Client: This site on acylphosphatase mixes acidic and nonpolar side chains on a helix with basic and nonpolar ones on neighboring strands. How can a nanobody cover the greasy parts while satisfying the charges?

The target: MTKALRINVTGRVQGVGFRYTAQQKASRLRLTGWVRNERDGSVEIRAEGEPEQLAALLDWLEAGGPPCSRISRIDHFPVEPQGTFSRFSVEY

The starting nanobody: QVQLQESGGGLVQAGGSLRLSCAVSGSIFSILGMGWYRQAPGKQREFVASILRRGSTNYRDSVKGRFTISRDNAKNTVYLQMNSLKPEDTAVYYCNALVILRGPQLDLAVYWGQGTQVTVSS

Co-folded model of the target and the binder:
Amino acid sequence: MTKALRINVTGRVQGVGFRYTAQQKASRLRLTGWVRNERDGSVEIRAEGEPEQLAALLDWLEAGGPPCSRISRIDHFPVEPQGTFSRFSVEY
Amino acid sequence: QVQLQESGGGLVQAGGSLRLSCAVSGSIFSILGMGWYRQAPGKQREFVASILRRGSTNYRDSVKGRFTISRDNAKNTVYLQMNSLKPEDTAVYYCNALVILRGPQLDLAVYWGQGTQVTVSS
């Protein structure tokens, strides 16, 4: 059953290849949605897919996420799936 | 049905300590994370602390060093140890949990407790 999470990640997460690495991980998990930098220095993720794959994305972020990043905070919010994404993309 | 039950609130003098508990019950496949929020009269509910299922913790800046979130996985219970309490910590404290529900199809949901009052007198 398709579900969705909005995830905000704080720390040293911009300018370190975070979005590309997150796109690759989410795609391997068969999640759709997007990742983008926010003006406050955080990274925002919208991920849609199966509950266990969404959990695996959170686990990966909790374990440190992209190797060059330093995550200090992970916020997550269940949201309604839009069902409009065919892939997981980097947004600017 | 998932239910969250907070306990441990009460009246305490400034500088004192309280320990809040939140027990989760119901047909749960997995708990992905649990958190504490608080709401003072006339204010919006605000984040206090969270713990994710691999053990990483997050805190609101104003409580770092004074509050500690912890979890007992065997009891599906999260705790908030609140030390060095200040009058501005006065609020109703709510726990929540992000869970995967057991069922014919796995479902992802957030549940909230009913809240427990914490009052810190000067």

Consultant: Everything I say about structure and binding comes from computational prediction, not measurement. Numbering is sequential along each chain, rather than by an antibody scheme. Replacements are always in the binder, and each mutant is built on and compared with the current lead, initially the starting nanobody.

Client: The mutant with I100->L and Q105->D binds about as well as the current lead. True or false?

Consultant: False; predicted binding is far worse. In CDR3, I100 rests against the target's P51 and E52, while leucine reaches only P51. Position 105 loses its faint contact with target M1. Either replacement could be responsible.

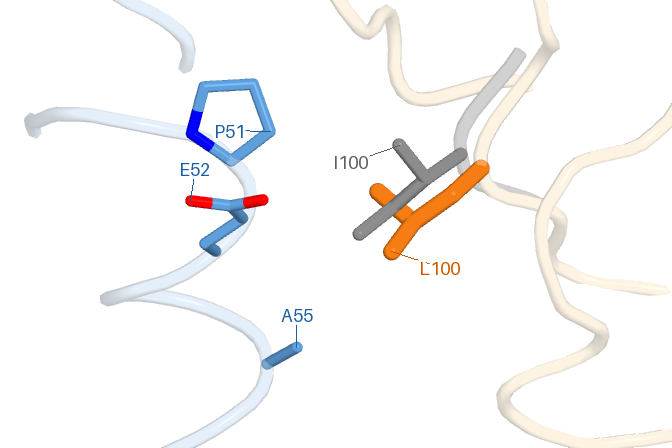
I100->L near target P51, E52 and A55, with the old side chain gray, the new one orange and target residues blue. Only one of the repeated predictions is pictured each time, with dashes for its possible hydrogen bonds; a bond that most other predictions lack is treated as absent in the text.

Client: Does the nanobody bind better with L32->F?

Consultant: No, far worse in the prediction. This CDR1 leucine lies against A55 on the target's helix. Phenylalanine keeps that contact and adds target L58, so the contacts don't explain the loss.

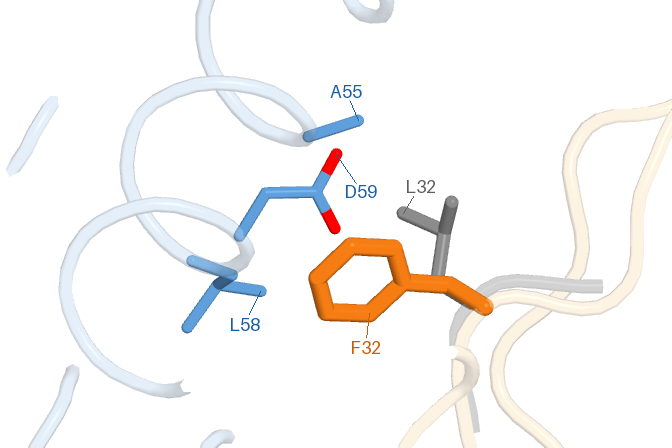
L32->F near target A55, L58 and D59.

Client: Weaker or stronger with L106->W and D107->E?

Consultant: Much weaker, as modelled. In CDR3, L106 covers target P51 and E52, whereas tryptophan only grazes M1 and P51. The longer glutamate still touches target K3 but loses aspartate's salt bridge. Both changes may contribute.

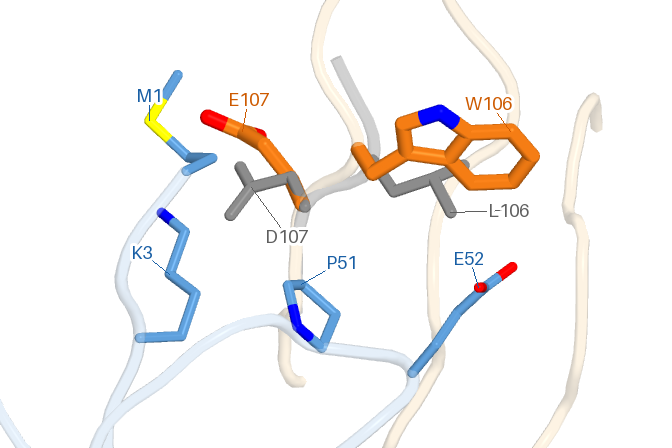
L106->W and D107->E near target M1, K3, P51 and E52.

Client: Is binding diminished with L108->H?

Consultant: Yes, predicted binding falls sharply. L108 in CDR3 spans the target's strand residues K3 and L5 and its helix residue P51. Histidine loses P51, and its polar ring probably suits this largely nonpolar spot poorly.

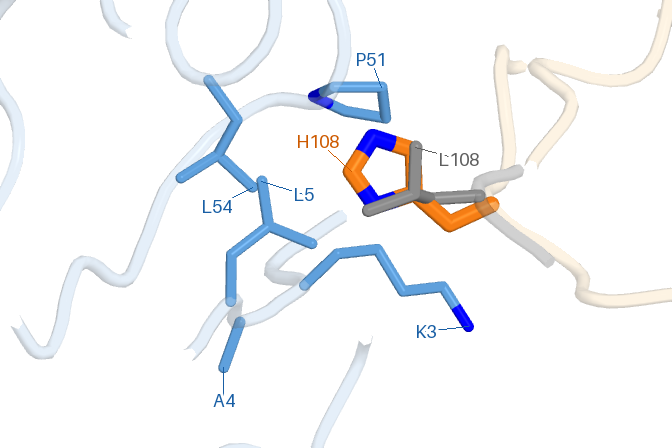
L108->H near target K3, A4, L5, P51 and L54.

Client: Is L106->N with L108->D likely to hurt?

Consultant: Yes, it is expected to hurt badly. Both leucines touch target P51 in the current lead, and polar replacements plausibly undo that packing. No reliable bound arrangement emerges, so the new contacts are unknown.

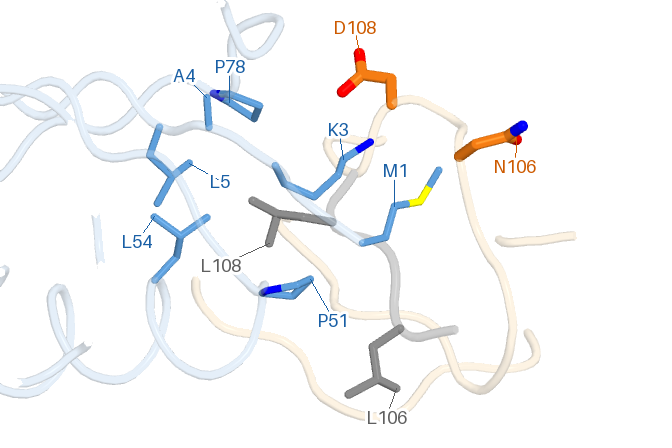
L106->N and L108->D, overlaid on the current lead's pose, near target M1, K3, L5, P51 and L54.

Client: R53->G with L108->I leaves binding about equal. True or false?

Consultant: False; computed binding is worse. In CDR2, R53 gives up its salt bridge to target D59, though binder R54 takes it over and glycine makes a backbone hydrogen bond to target E62. Isoleucine, branching nearer the backbone than leucine, misses target P51. Their effects can't be separated here.

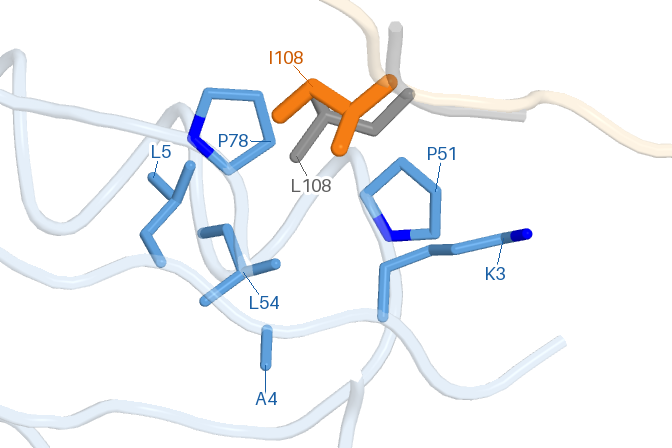
L108->I near target K3, L5, P51 and L54.

Client: Does it bind better with R54->K and L98->Y?

Consultant: No, worse by prediction. Lysine preserves arginine's contacts with target D59 and E62. In CDR3, L98 touches target L5, H76 and P78; tyrosine adds F77 and a hydrogen bond to H76's backbone but leaves L5. That lost packing is a suspect, though lysine isn't cleared.

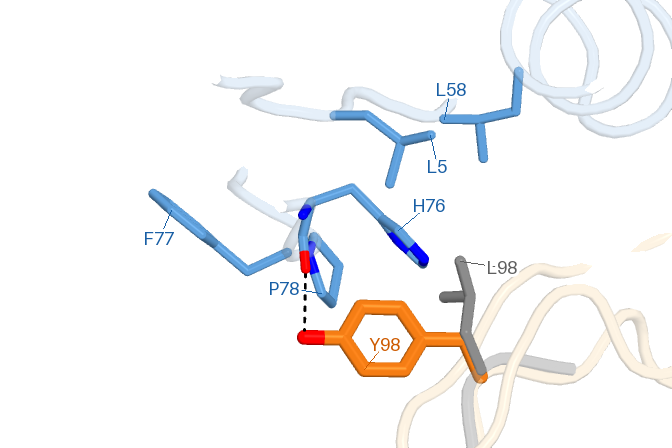
L98->Y near target L5, H76, F77 and P78.

Client: Weaker or stronger with L32->H?

Consultant: Far weaker, in the model. Histidine still meets target A55, but binder L98 loses target P78, while a few contacts form elsewhere. Since phenylalanine also fared badly, a flat ring may fit poorly here.

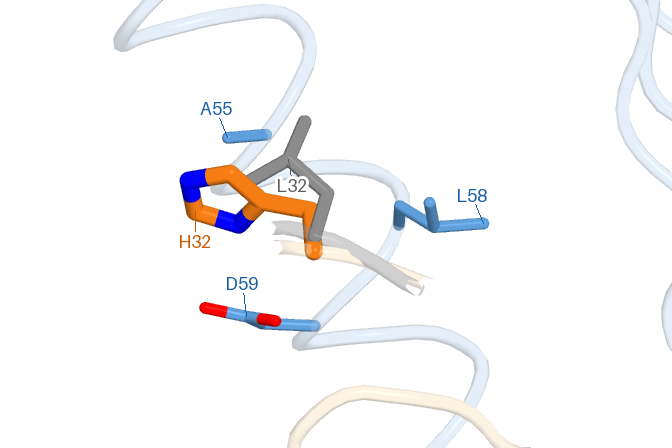
L32->H near target A55, L58 and D59.

Client: Is binding diminished with R53->Y?

Consultant: Yes, it is predicted to drop. Uncharged tyrosine trades the salt bridge with target D59 for a backbone hydrogen bond to target E62. Binder R54 picks up the bridge, so the contacts give no clear cause.

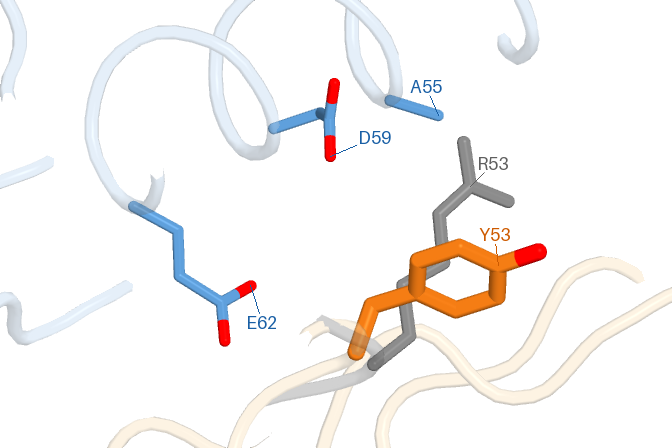
R53->Y near target A55, D59 and E62.

Client: Is G33->A likely to hurt?

Consultant: No, the prediction is that it helps. This CDR1 glycine has no stable target contact, while alanine's methyl group meets H76 on a target strand. It probably fills a small gap, and may steady the backbone. This mutant becomes the current lead.

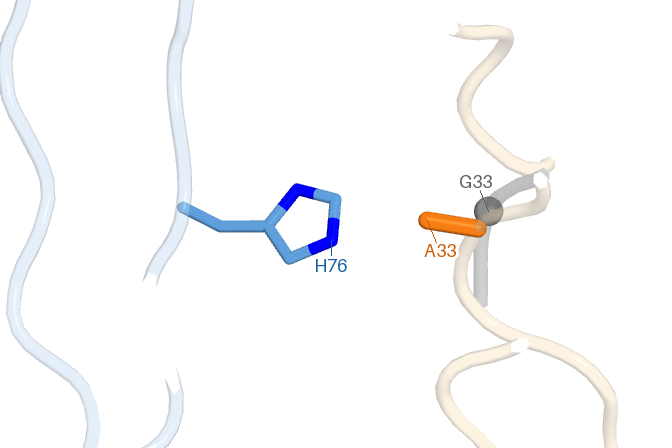
G33->A near target H76.

Client: Adding S56->Y and L98->D leaves binding about equal. True or false?

Consultant: False; modelled binding is far worse. In CDR2, tyrosine reaches the backbone of target S72 and R73 but loses serine's side-chain hydrogen bond to target E62. Aspartate hydrogen-bonds to target H76 while abandoning L5 and P78. Binder A33 also loses H76. The new polar bonds apparently don't compensate.

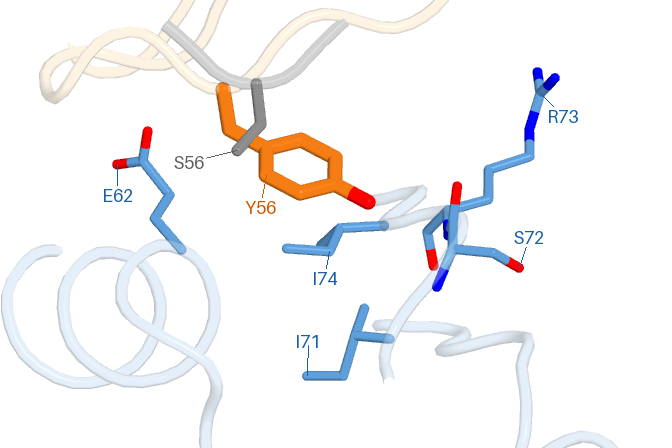
S56->Y near target E62, S72, R73 and I74.

Client: Does it bind better with S56->D and Q105->K?

Consultant: No, it is computed to bind far worse. Aspartate replaces the hydroxyl bonded to target E62 with a like charge, a plausible penalty, and binder A33 loses target H76. Lysine only brushes target M1, as glutamine does, but its effect isn't isolated.

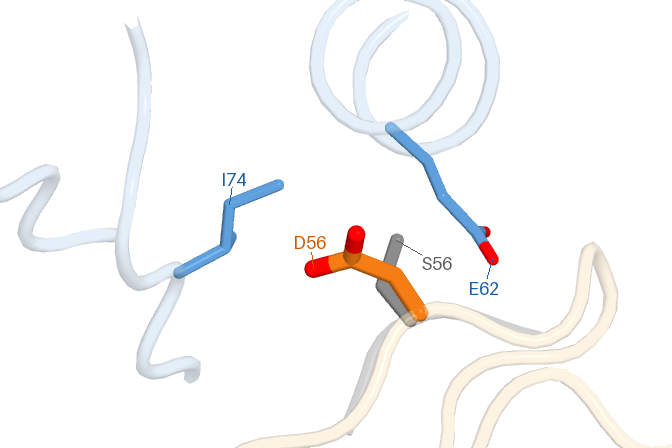
S56->D near target E62 and I74.

Client: Weaker or stronger with D107->Y?

Consultant: Weaker, the prediction says. Aspartate's salt bridge to target K3 gives way to glancing contacts with K3 and P51. This single replacement suggests that the charge pair matters.

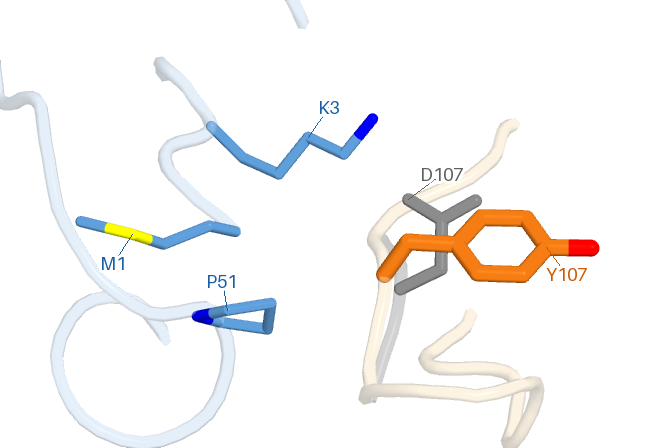
D107->Y near target M1, K3 and P51.

Client: Is binding diminished with L108->D alone?

Consultant: Yes, predicted binding drops steeply, and no dependable pose emerges. Despite nearby target K3, putting a carboxylate where leucine meets target L5 and P51 probably costs too much in lost hydration.

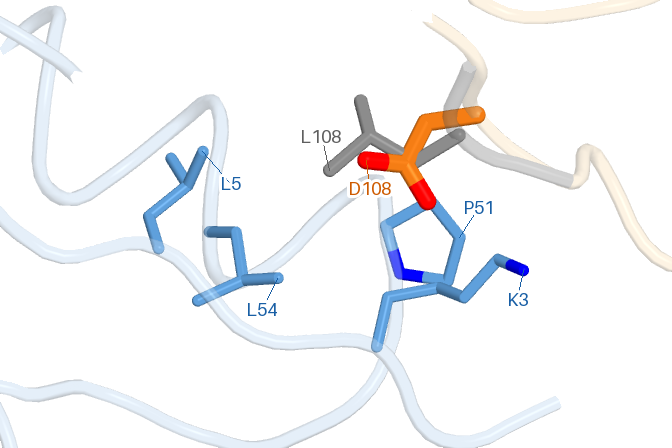
L108->D, overlaid on the current lead's pose, near target K3, L5, P51 and L54.

Client: Is L108->Y with V110->L likely to hurt?

Consultant: Yes, severely, according to the model. Tyrosine gains target L54 and hydrogen bonds with K3 and A4, but loses L5. At CDR3 position 110, leucine loses valine's contact with target P78. Either larger side chain may disturb the fit.

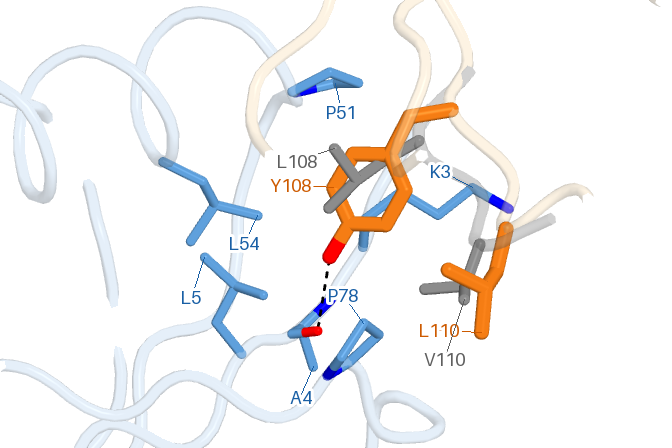
L108->Y and V110->L near target K3, A4, L5, P51, L54 and P78.

Client: With A33 present, the R53->Y mutant and the current lead bind about equally. True or false?

Consultant: True, about equally in the prediction. Tyrosine again makes a backbone hydrogen bond to target E62, and binder R54 inherits the bridge to target D59. The contacts don't show why it costs less this time. The current lead keeps R53.

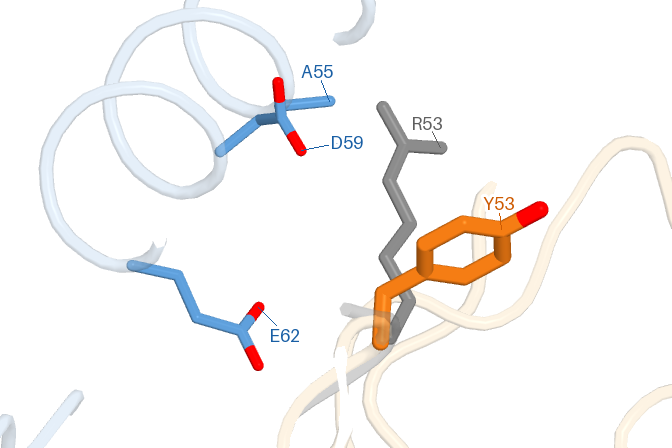
R53->Y near target A55, D59 and E62.

Client: Does it bind better with L32->Q and Y59->N?

Consultant: No, modelled binding is worse. Glutamine still touches target A55, but with a more polar side chain. In CDR2, Y59's backbone hydrogen bond to target R73 fades to a slight touch, and binder L98 loses target P78. Neither replacement can be singled out.

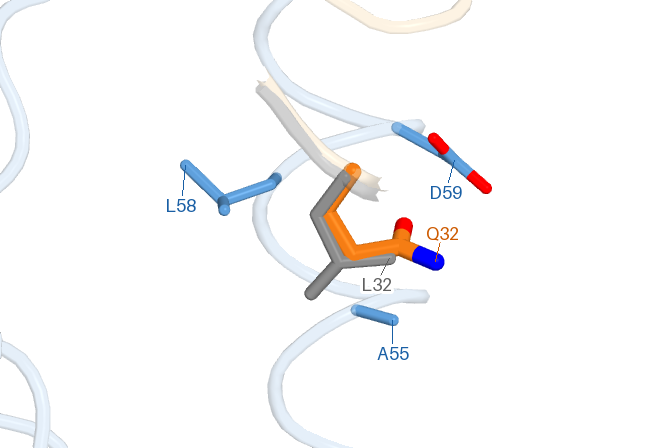
L32->Q near target A55, L58 and D59.

Client: Weaker or stronger with M34->R and S56->T?

Consultant: Stronger, as predicted. CDR1 position 34 has no lasting target contact before or after. Threonine retains serine's hydroxyl and all its interactions with target E62, while adding a methyl group. The contacts don't explain the gain or assign credit. Both replacements join A33 in the current lead.

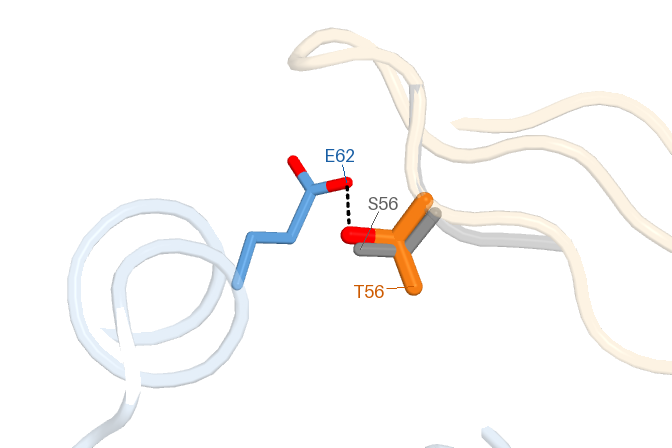
S56->T near target E62.

Client: Is binding diminished with N58->V and L108->I?

Consultant: Yes, greatly, in the prediction. In CDR2, valine still touches target R73 but lacks the amide that hydrogen-bonds to target I74's backbone. Isoleucine again misses target P51, and binder L98 loses target L5. Both replacements may contribute.

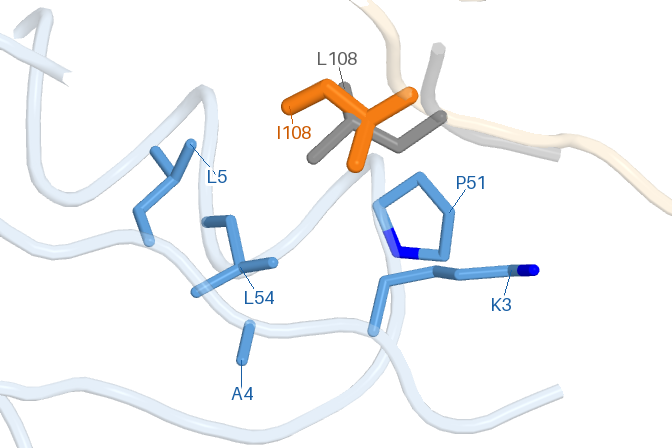
L108->I near target K3, L5, P51 and L54.

Client: Which design comes out best overall?

Consultant: The one carrying G33->A, M34->R and S56->T. It is predicted to bind far better than the starting nanobody, with a confidently modelled interface.

Its sequence: QVQLQESGGGLVQAGGSLRLSCAVSGSIFSILARGWYRQAPGKQREFVASILRRGTTNYRDSVKGRFTISRDNAKNTVYLQMNSLKPEDTAVYYCNALVILRGPQLDLAVYWGQGTQVTVSS

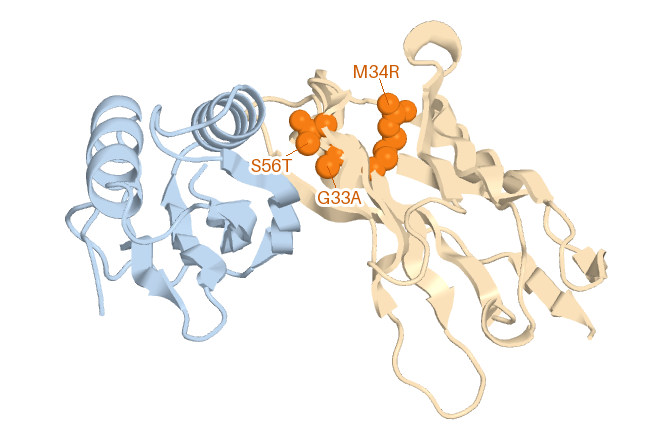
The final complex, with the target pale blue, the binder pale orange and the side chains changed from the start as orange spheres.

Client: So what does this target want from a binder?

Consultant: The predictions favor closely fitted aliphatic side chains: binder L108 against target K3, L5 and P51, L32 against target A55, and a small A33 against target H76. Binder L98, I100, L106 and V110 extend that packing, although they were changed only in pairs.

Around these, they favor an aspartate at binder 107 for target K3, a small hydroxyl side chain at 56 for target E62, and probably an asparagine at 58 for target I74's backbone. Binder R53 pairs with target D59, though R54 can take over that bridge. R34 stays because it accompanies T56; its own role is unknown.

They disfavor rings at binder 32, polar or charged groups at 108 and, less certainly, an acid facing target E62. Extra contacts from a bulkier residue are no assurance of better predicted binding.